# Designing a minibinder against a GNAT family N-acetyltransferase

The target is a GNAT family N-acetyltransferase from Actinomycetes.

Target sequence: MTNGDQNNDGHGSTVVDAPDHNRYEIHVDGQRAGFAAYIDADNQRIFHHTVVDDQYSGRGLAGELVTAALSRTRDAGKRIVPVCSYVAKFVEKHHEFDDVVDPVTPAALEIAGAENK

Starting binder sequence: SNEEDDDDDDEDADDLDDLLDYYARNYAIIEEMKKEGEKNPEAKEKYERIYEAHGPEYLKEYKKLAKKKAAKKAKN

The predicted pose of the binder on its target:
Amino acid sequence: MTNGDQNNDGHGSTVVDAPDHNRYEIHVDGQRAGFAAYIDADNQRIFHHTVVDDQYSGRGLAGELVTAALSRTRDAGKRIVPVCSYVAKFVEKHHEFDDVVDPVTPAALEIAGAENK
Amino acid sequence: SNEEDDDDDDEDADDLDDLLDYYARNYAIIEEMKKEGEKNPEAKEKYERIYEAHGPEYLKEYKKLAKKKAAKKAKN
């Protein structure tokens, strides 16, 4: 079989909240494989940085991470500001979030930049 | 099928246009902020960081999508 690597992790991946770090993390076998970082401002959650480590790419982990992050953001009654390119491309393909997506503005970018200091 | 050659080429023409507009608009915002930061020392570091974090990526994605749109228009 191609892809002959089989790891029987048993659990696969888990998306966890990390509010102390303003991000959602995706973990594989107890190890953080990626994260989606945000800043909350009023009723907006500004997603400004999404990372999945290269060794995990191609496994759907970024999609799983962002699906969970956006779903939880919507469930919390917050709007999505997709500064990060990954989230922007994701919401283009998954139109069910269109009702809660706000455009990127200079104000949102300034807020995101203040957190990165 | 595999993800190396015909990975995800099914964006509609409308979706490609929307994404092209989105990245172009975001790039213009960042560029304008960087320009304003050159006159405002307190904002300069922040806007340069925002430019470095997102500007090249927005431009790269824009060029990639524009190429995909041109390929669909050529149609063989």

Every structure and binding outcome here is computed, with no experimental measurement behind it.

## The two helices and the acidic loop

What happens on changing the binder's tyrosine 22 to isoleucine, tyrosine 47 to leucine and glutamate 61 to aspartate? Tyr22 hydrogen-bonds to the target's Pro82 backbone and rests on its Ala88, Tyr47 hydrogen-bonds to target Glu110, and Glu61 grazes target Ser85 and Lys89.

Result: Predicted affinity falls, so the starting design remains the parent sequence, on which new variants are built. The model cannot place this variant reliably, perhaps because neither tyrosine's replacement can form a side-chain hydrogen bond.

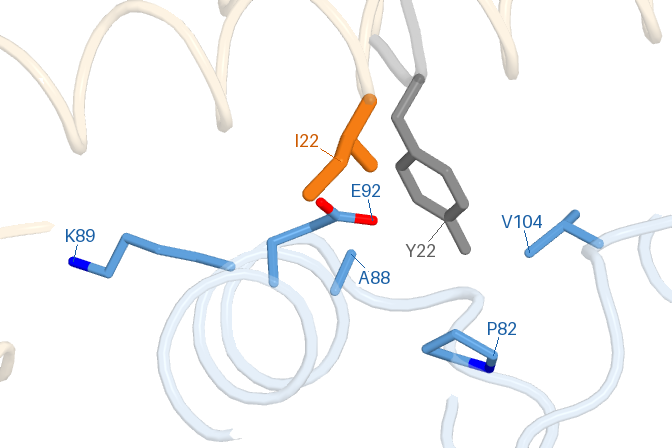
Tyrosine 22 to isoleucine, with the old side chain gray, the new one orange, and target Pro82, Ala88, Lys89, Glu92 and Val104 blue. Throughout, dashed lines are the polar contacts of just the one model drawn; only those that persist from model to model count as bonds in the text.

What about aspartates 6 and 8 to glutamate, plus isoleucine 29 to methionine? Asp6 has no stable partner, Asp8 forms a salt bridge with target Lys93, and Ile29 lies against target Pro106 and Leu109.

Result: The combination is predicted to be neutral and is not kept. Glu6 meets target Gly58 and Met29 adds target Val104 and Thr105, while Glu8 loses the bridge. Gains and losses may cancel.

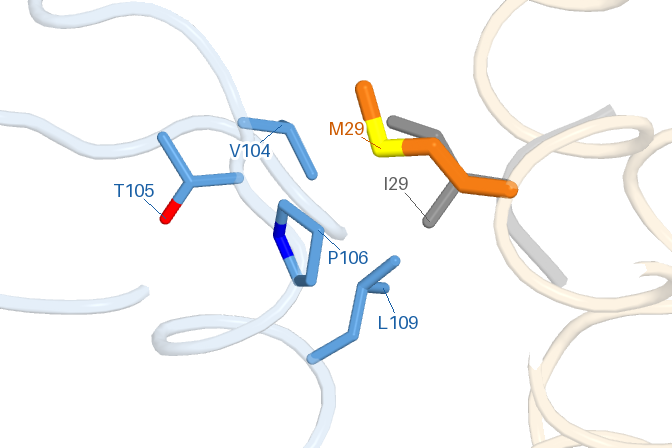
Isoleucine 29 to methionine beside target Val104, Thr105, Pro106 and Leu109.

How does the second helix take isoleucine 50 to tryptophan and histidine 54 to alanine? Ile50 touches target Leu109 and Gly113, while His54 sits against target His48 and Val83.

Result: This variant scores below the parent sequence, and its position is uncertain. Tryptophan may crowd one site while alanine underfills the other.

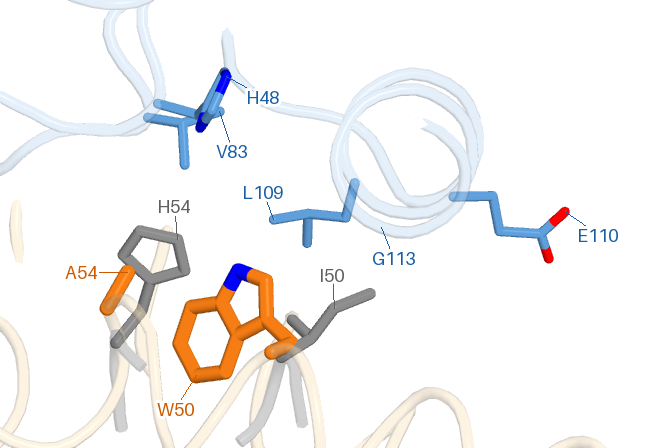
Isoleucine 50 to tryptophan and histidine 54 to alanine, overlaid on the parent pose near target His48, Val83 and Leu109.

What follows from isoleucine 30 to phenylalanine and glutamate 57 to arginine? The original residues contact target Leu109 and Ser85, respectively.

Result: By the model, the variant is less likely to bind, and no dependable complex emerges. The ring may be too bulky, or the arginine may be repelled by target Lys89, a helical turn from Ser85.

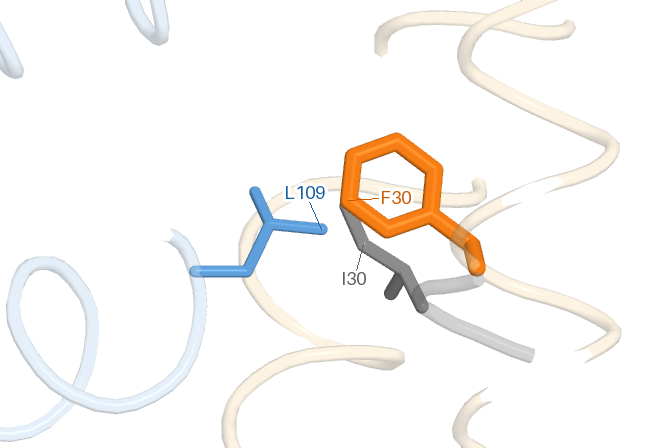
Isoleucine 30 to phenylalanine next to target Leu109.

## Along the target helix from Ser85 to Lys93

What do alanine 13 to leucine and tyrosine 23 to phenylalanine do? Ala13 makes no lasting contact. Tyr23 leans on target Ser85 and hydrogen-bonds to its backbone.

Result: Predicted affinity rises sharply, and both substitutions enter the parent sequence. Phe23 nestles against target Ser85, Ala88 and Lys89, and binder Glu61 now also presses on that lysine. Leu13 has no stable partner, so Phe23 is the likelier cause, though it is not tested alone. Shedding the hydroxyl may let the ring settle onto the nonpolar parts of these residues.

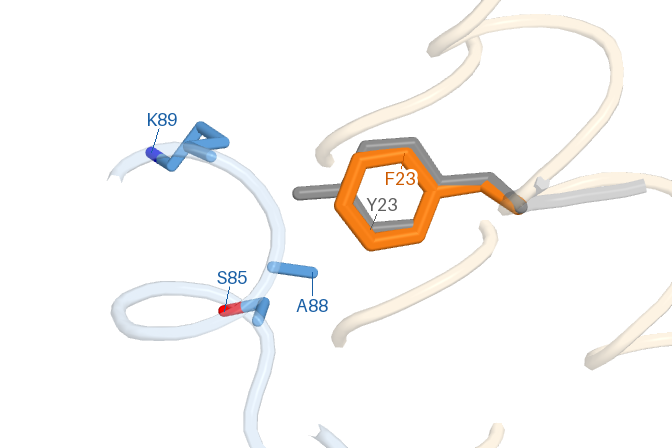
Tyrosine 23 to phenylalanine beside target Ser85, Ala88 and Lys89.

What if phenylalanine 23 returns to tyrosine, alongside aspartate 10 to glutamine and histidine 54 to threonine? Phe23 covers target Ser85, Ala88 and Lys89, Asp10 has no regular partner, and His54 meets target His48 and Val83.

Result: The variant scores far below the parent sequence and cannot be placed with confidence. Restoring the hydroxyl and removing the ring at position 54 could both contribute.

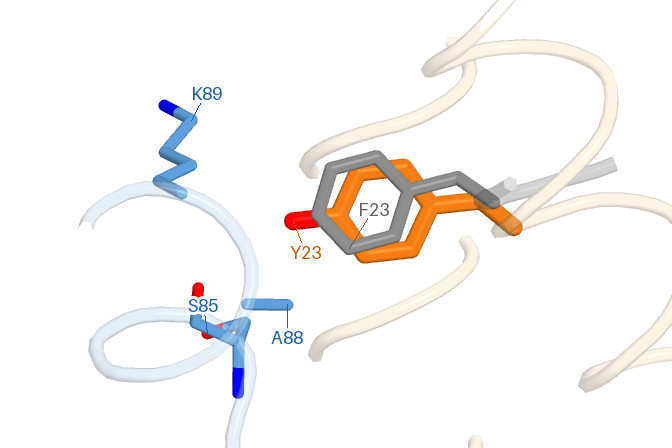
Phenylalanine 23 to tyrosine near target Ser85, Ala88 and Lys89.

How do arginine 25 to glutamate, isoleucine 50 to methionine and tyrosine 58 to phenylalanine fare? Arg25 and Tyr58 hydrogen-bond to the target backbone at Val104 and Val83, respectively, and Ile50 touches target Leu109 and Gly113.

Result: Predicted affinity is much lower, with no reliable binding geometry. Neither Glu25 nor Phe58 can donate the old hydrogen bond, which may explain the drop. A hydroxyl that seems dispensable on one tyrosine may matter on another.

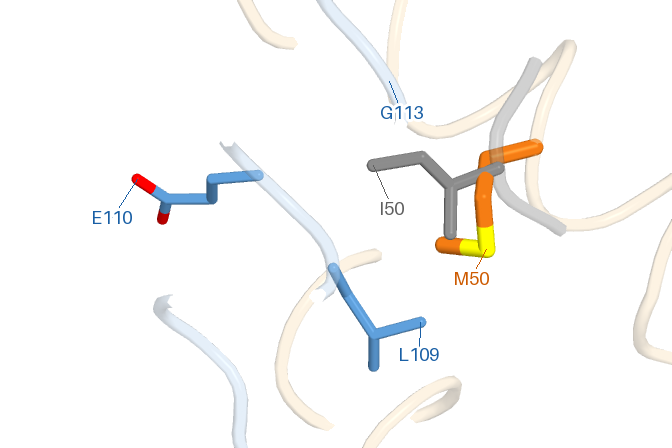
Isoleucine 50 to methionine, overlaid on the parent pose near target Leu109, Glu110 and Gly113.

What comes of aspartate 15 to serine, leucine 19 to valine and isoleucine 30 to proline? Asp15 sits near the similarly charged target Glu92, Leu19 lies across target Lys89 and Glu92, and Ile30 touches target Leu109.

Result: The set is predicted to be strongly deleterious, and its contacts are unresolved. Proline probably disrupts the first helix, outweighing any relief of charge repulsion.

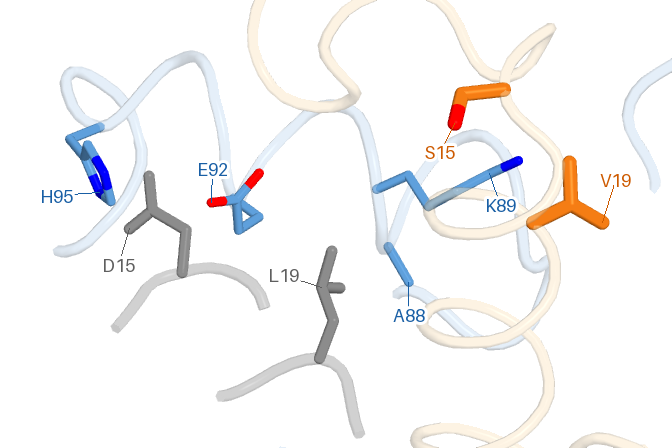
Leucine 19 to valine and aspartate 15 to serine, overlaid on the parent pose near target Lys89 and Glu92.

And leucine 19 to valine with isoleucine 30 to tryptophan? Again, Leu19 starts against target Lys89 and Glu92, and Ile30 against target Leu109.

Result: The model finds binding far less likely and offers no trustworthy arrangement, even without proline. Valine is shorter than leucine and less suited to helices, while tryptophan may not fit.

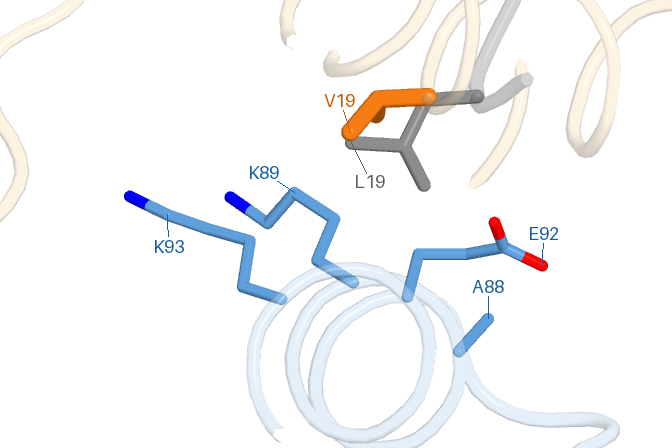
Leucine 19 to valine beside target Ala88, Lys89, Glu92 and Lys93.

What is the effect of glutamate 11 to methionine and arginine 25 to tryptophan? Glu11 rests on target Lys93, and Arg25 hydrogen-bonds to the target's Val104 backbone.

Result: Predicted affinity falls. Met11 still touches target Lys93 and Trp25 finds target Pro103, but this packing apparently cannot replace a charge attraction and a hydrogen bond.

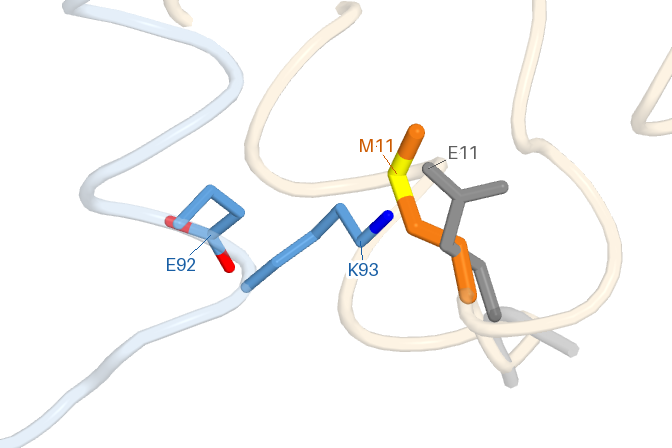
Glutamate 11 to methionine near target Glu92 and Lys93.

How about leucine 19 to phenylalanine, phenylalanine 23 to isoleucine and glutamate 61 to aspartate? All three original residues contact target Lys89, Glu61 through a salt bridge. Leu19 also meets target Glu92, and Phe23 target Ser85 and Ala88.

Result: The variant scores below the parent sequence. Phe19 keeps only target Lys89, Ile23 just brushes target Ser85, and Asp61 trades its bridge for a hydrogen bond to that serine, while binder Glu57 loses its own. Poorer coverage of the target helix is a plausible cause.

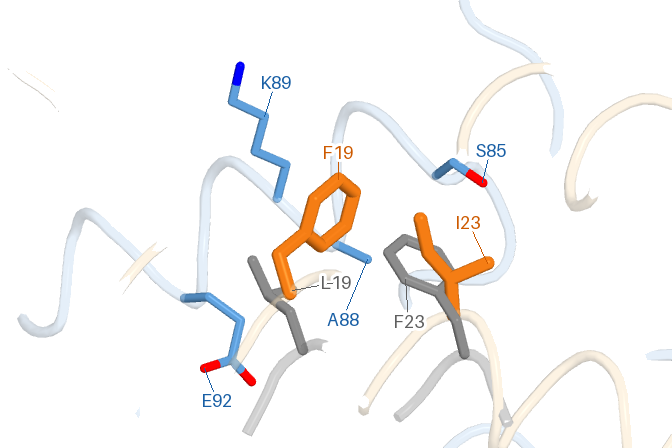
Leucine 19 to phenylalanine and phenylalanine 23 to isoleucine beside target Ser85, Ala88, Lys89 and Glu92.

## Around target His48, Val83 and Val104

What happens with aspartate 5 to methionine and histidine 54 to tyrosine? Asp5 has no consistent contact, and His54 lies against target His48 and Val83.

Result: The pair is predicted to be beneficial and joins the parent sequence. Tyr54 touches target Val83 and Ala112, and hydrogen-bonds to the target's His48 backbone and Asn116. Binder Ile50 also gains contact with target Glu110. Since Met5 finds no steady partner, the longer aromatic side chain and its hydroxyl probably explain the gain.

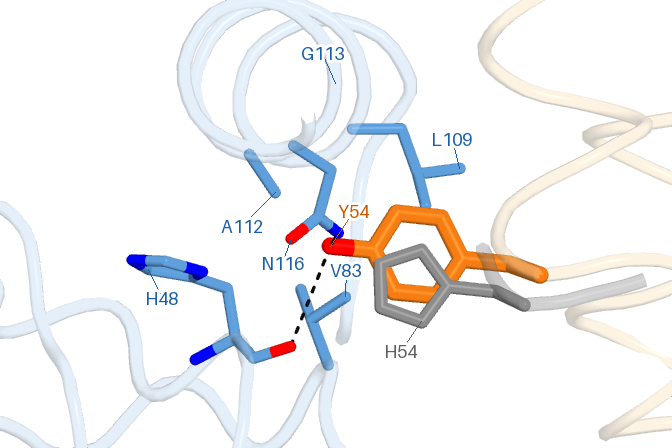
Histidine 54 to tyrosine among target His48, Val83, Ala112 and Asn116.

Where do asparagine 26 to phenylalanine and glutamate 57 to aspartate lead? Asn26 touches target Val104, and Glu57 hydrogen-bonds to target Ser85.

Result: Predicted affinity falls steeply. The binder shifts, Phe26 meets target Leu109 instead, and Asp57 loses steady contact. The ring may push the binder out of place, while the shorter acid may fall short of the serine.

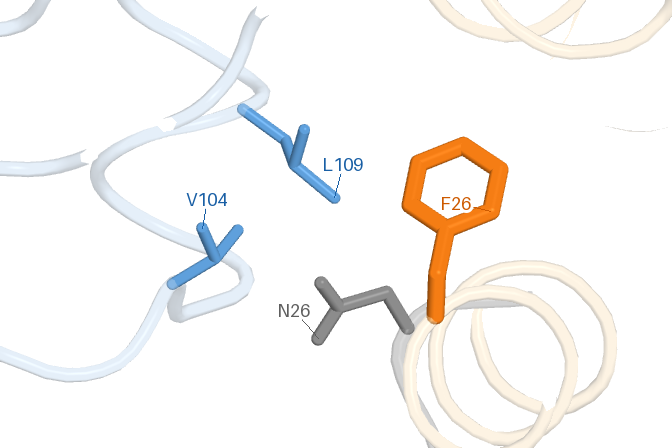
Asparagine 26 to phenylalanine near target Val104 and Leu109.

How does the interface respond to leucine 19 to aspartate, methionine 33 to lysine and tyrosine 54 to lysine? Leu19 contacts target Lys89 and Glu92, Met33 covers target Pro106 and Leu109, and Tyr54 engages target His48, Val83, Ala112 and Asn116.

Result: This variant scores far below the parent sequence, with no convincing placement. Each substitution puts a charge at a packing site, where shedding water is probably costly.

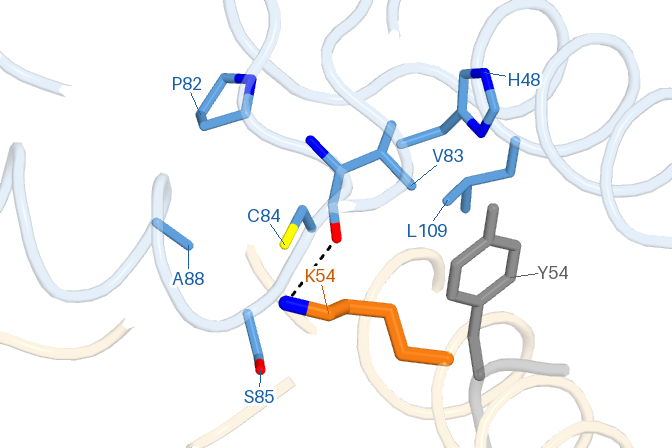
Tyrosine 54 to lysine near target His48, Pro82, Val83 and Leu109.

## Around target Glu92 and Glu110

What do aspartate 6 to glutamate, aspartate 18 to arginine and isoleucine 50 to valine bring? Asp6 has no stable partner, Asp18 lies against the likewise negative target Glu92, and Ile50 touches target Leu109 and Glu110.

Result: Predicted affinity is higher, and all three pass into the parent sequence. Arg18 forms a salt bridge with target Glu92 and hydrogen-bonds to its backbone and to target His95. Binder Asp15 no longer sits close to that glutamate. Val50 keeps only target Leu109 and Glu6 stays unengaged, so turning repulsion into attraction is the likeliest explanation.

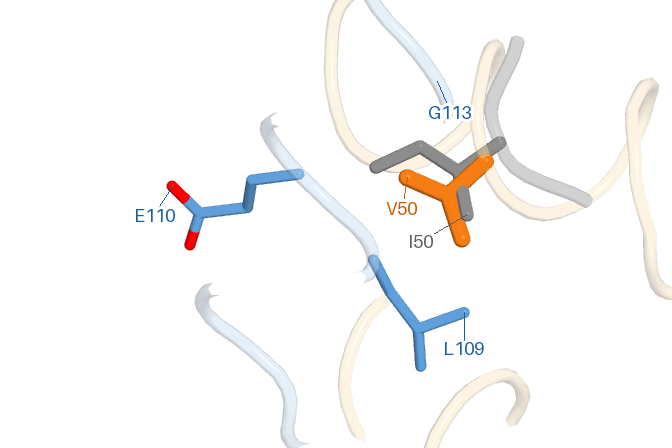
Isoleucine 50 to valine beside target Leu109, Glu110 and Gly113.

What about arginine 18 to histidine and lysine 46 to tyrosine? Arg18 and Lys46 form salt bridges with target Glu92 and Glu110, respectively, and Arg18 also reaches target His95.

Result: Binding is much less likely, by the model. His18 still hydrogen-bonds to target Glu92, Tyr46 only skims target Glu110, and binder Arg49 leaves target Lys117. Losing both salt bridges probably drives the decline.

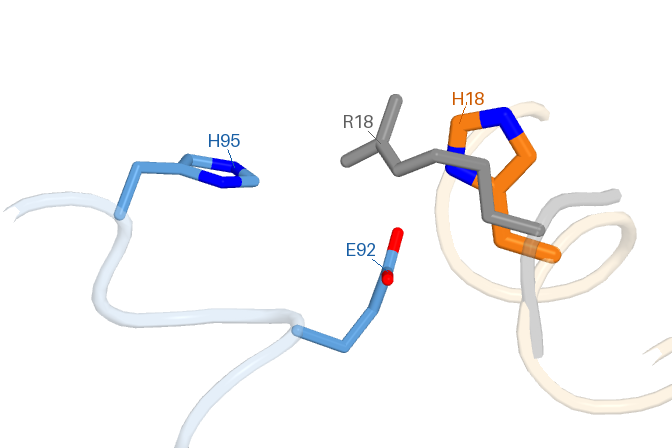
Arginine 18 to histidine near target Glu92 and His95.

How do glutamate 11 to glycine and isoleucine 29 to valine compare? Glu11 now forms a salt bridge with target Lys93, and Ile29 rests on target Pro106 and Leu109.

Result: The pair is predicted to be deleterious. Val29 keeps both partners and adds target Thr105, whereas Gly11 hardly reaches target Lys93. That points toward the lost bridge or a floppier loop.

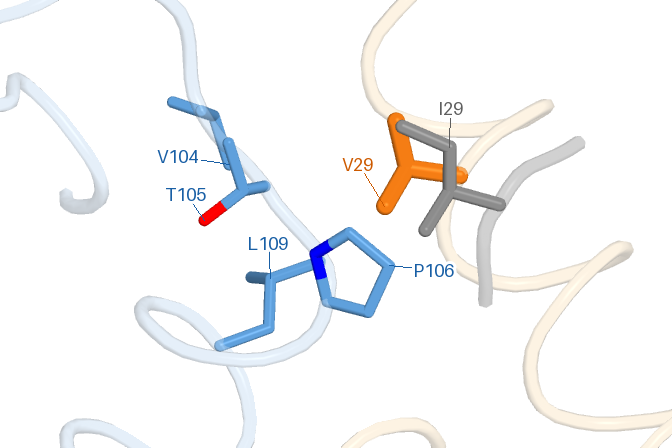
Isoleucine 29 to valine beside target Val104, Thr105, Pro106 and Leu109.

## The whole interface

The best design scores far above the start and has a confidently predicted interface. It carries aspartate 5 to methionine, aspartate 6 to glutamate, alanine 13 to leucine, aspartate 18 to arginine, tyrosine 23 to phenylalanine, isoleucine 50 to valine and histidine 54 to tyrosine.

Final binder sequence: SNEEMEDDDDEDLDDLDRLLDYFARNYAIIEEMKKEGEKNPEAKEKYERVYEAYGPEYLKEYKKLAKKKAAKKAKN

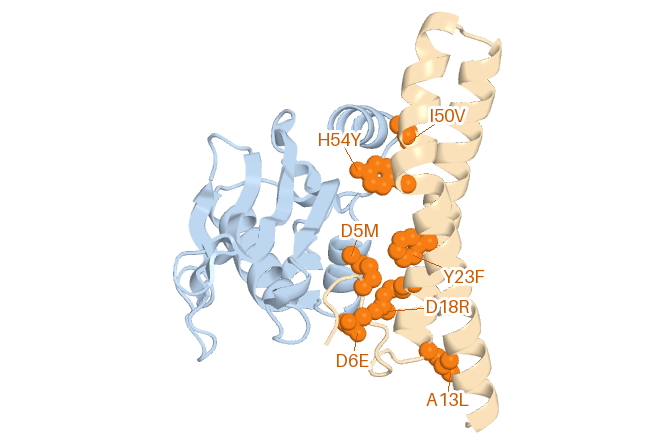
The final complex, with the target pale blue, the binder pale orange and side chains that differ from the start as orange spheres.

Because every variant combines substitutions, preferences at single positions are inferences. The predictions favor nonpolar binder residues on two surfaces: Leu19 and Phe23 along the target helix around Lys89, and Ile29, Ile30, Met33 and a compact valine or isoleucine at 50 around target Leu109. They favor tyrosines at binder positions 22, 54 and 58, which hydrogen-bond to the target backbone at Pro82, His48 and Val83.

Around this core, the model prefers complementary charges: binder Arg18 for target Glu92, Lys46 for target Glu110, Glu11 for target Lys93 and Glu61 for target Lys89. Binder Glu57 adds a hydrogen bond to target Ser85. The predictions argue against bulky rings at binder positions 26, 30 and 50, proline within a helix, charges at nonpolar packing sites, and shortening or neutralizing the side chains that form these salt bridges.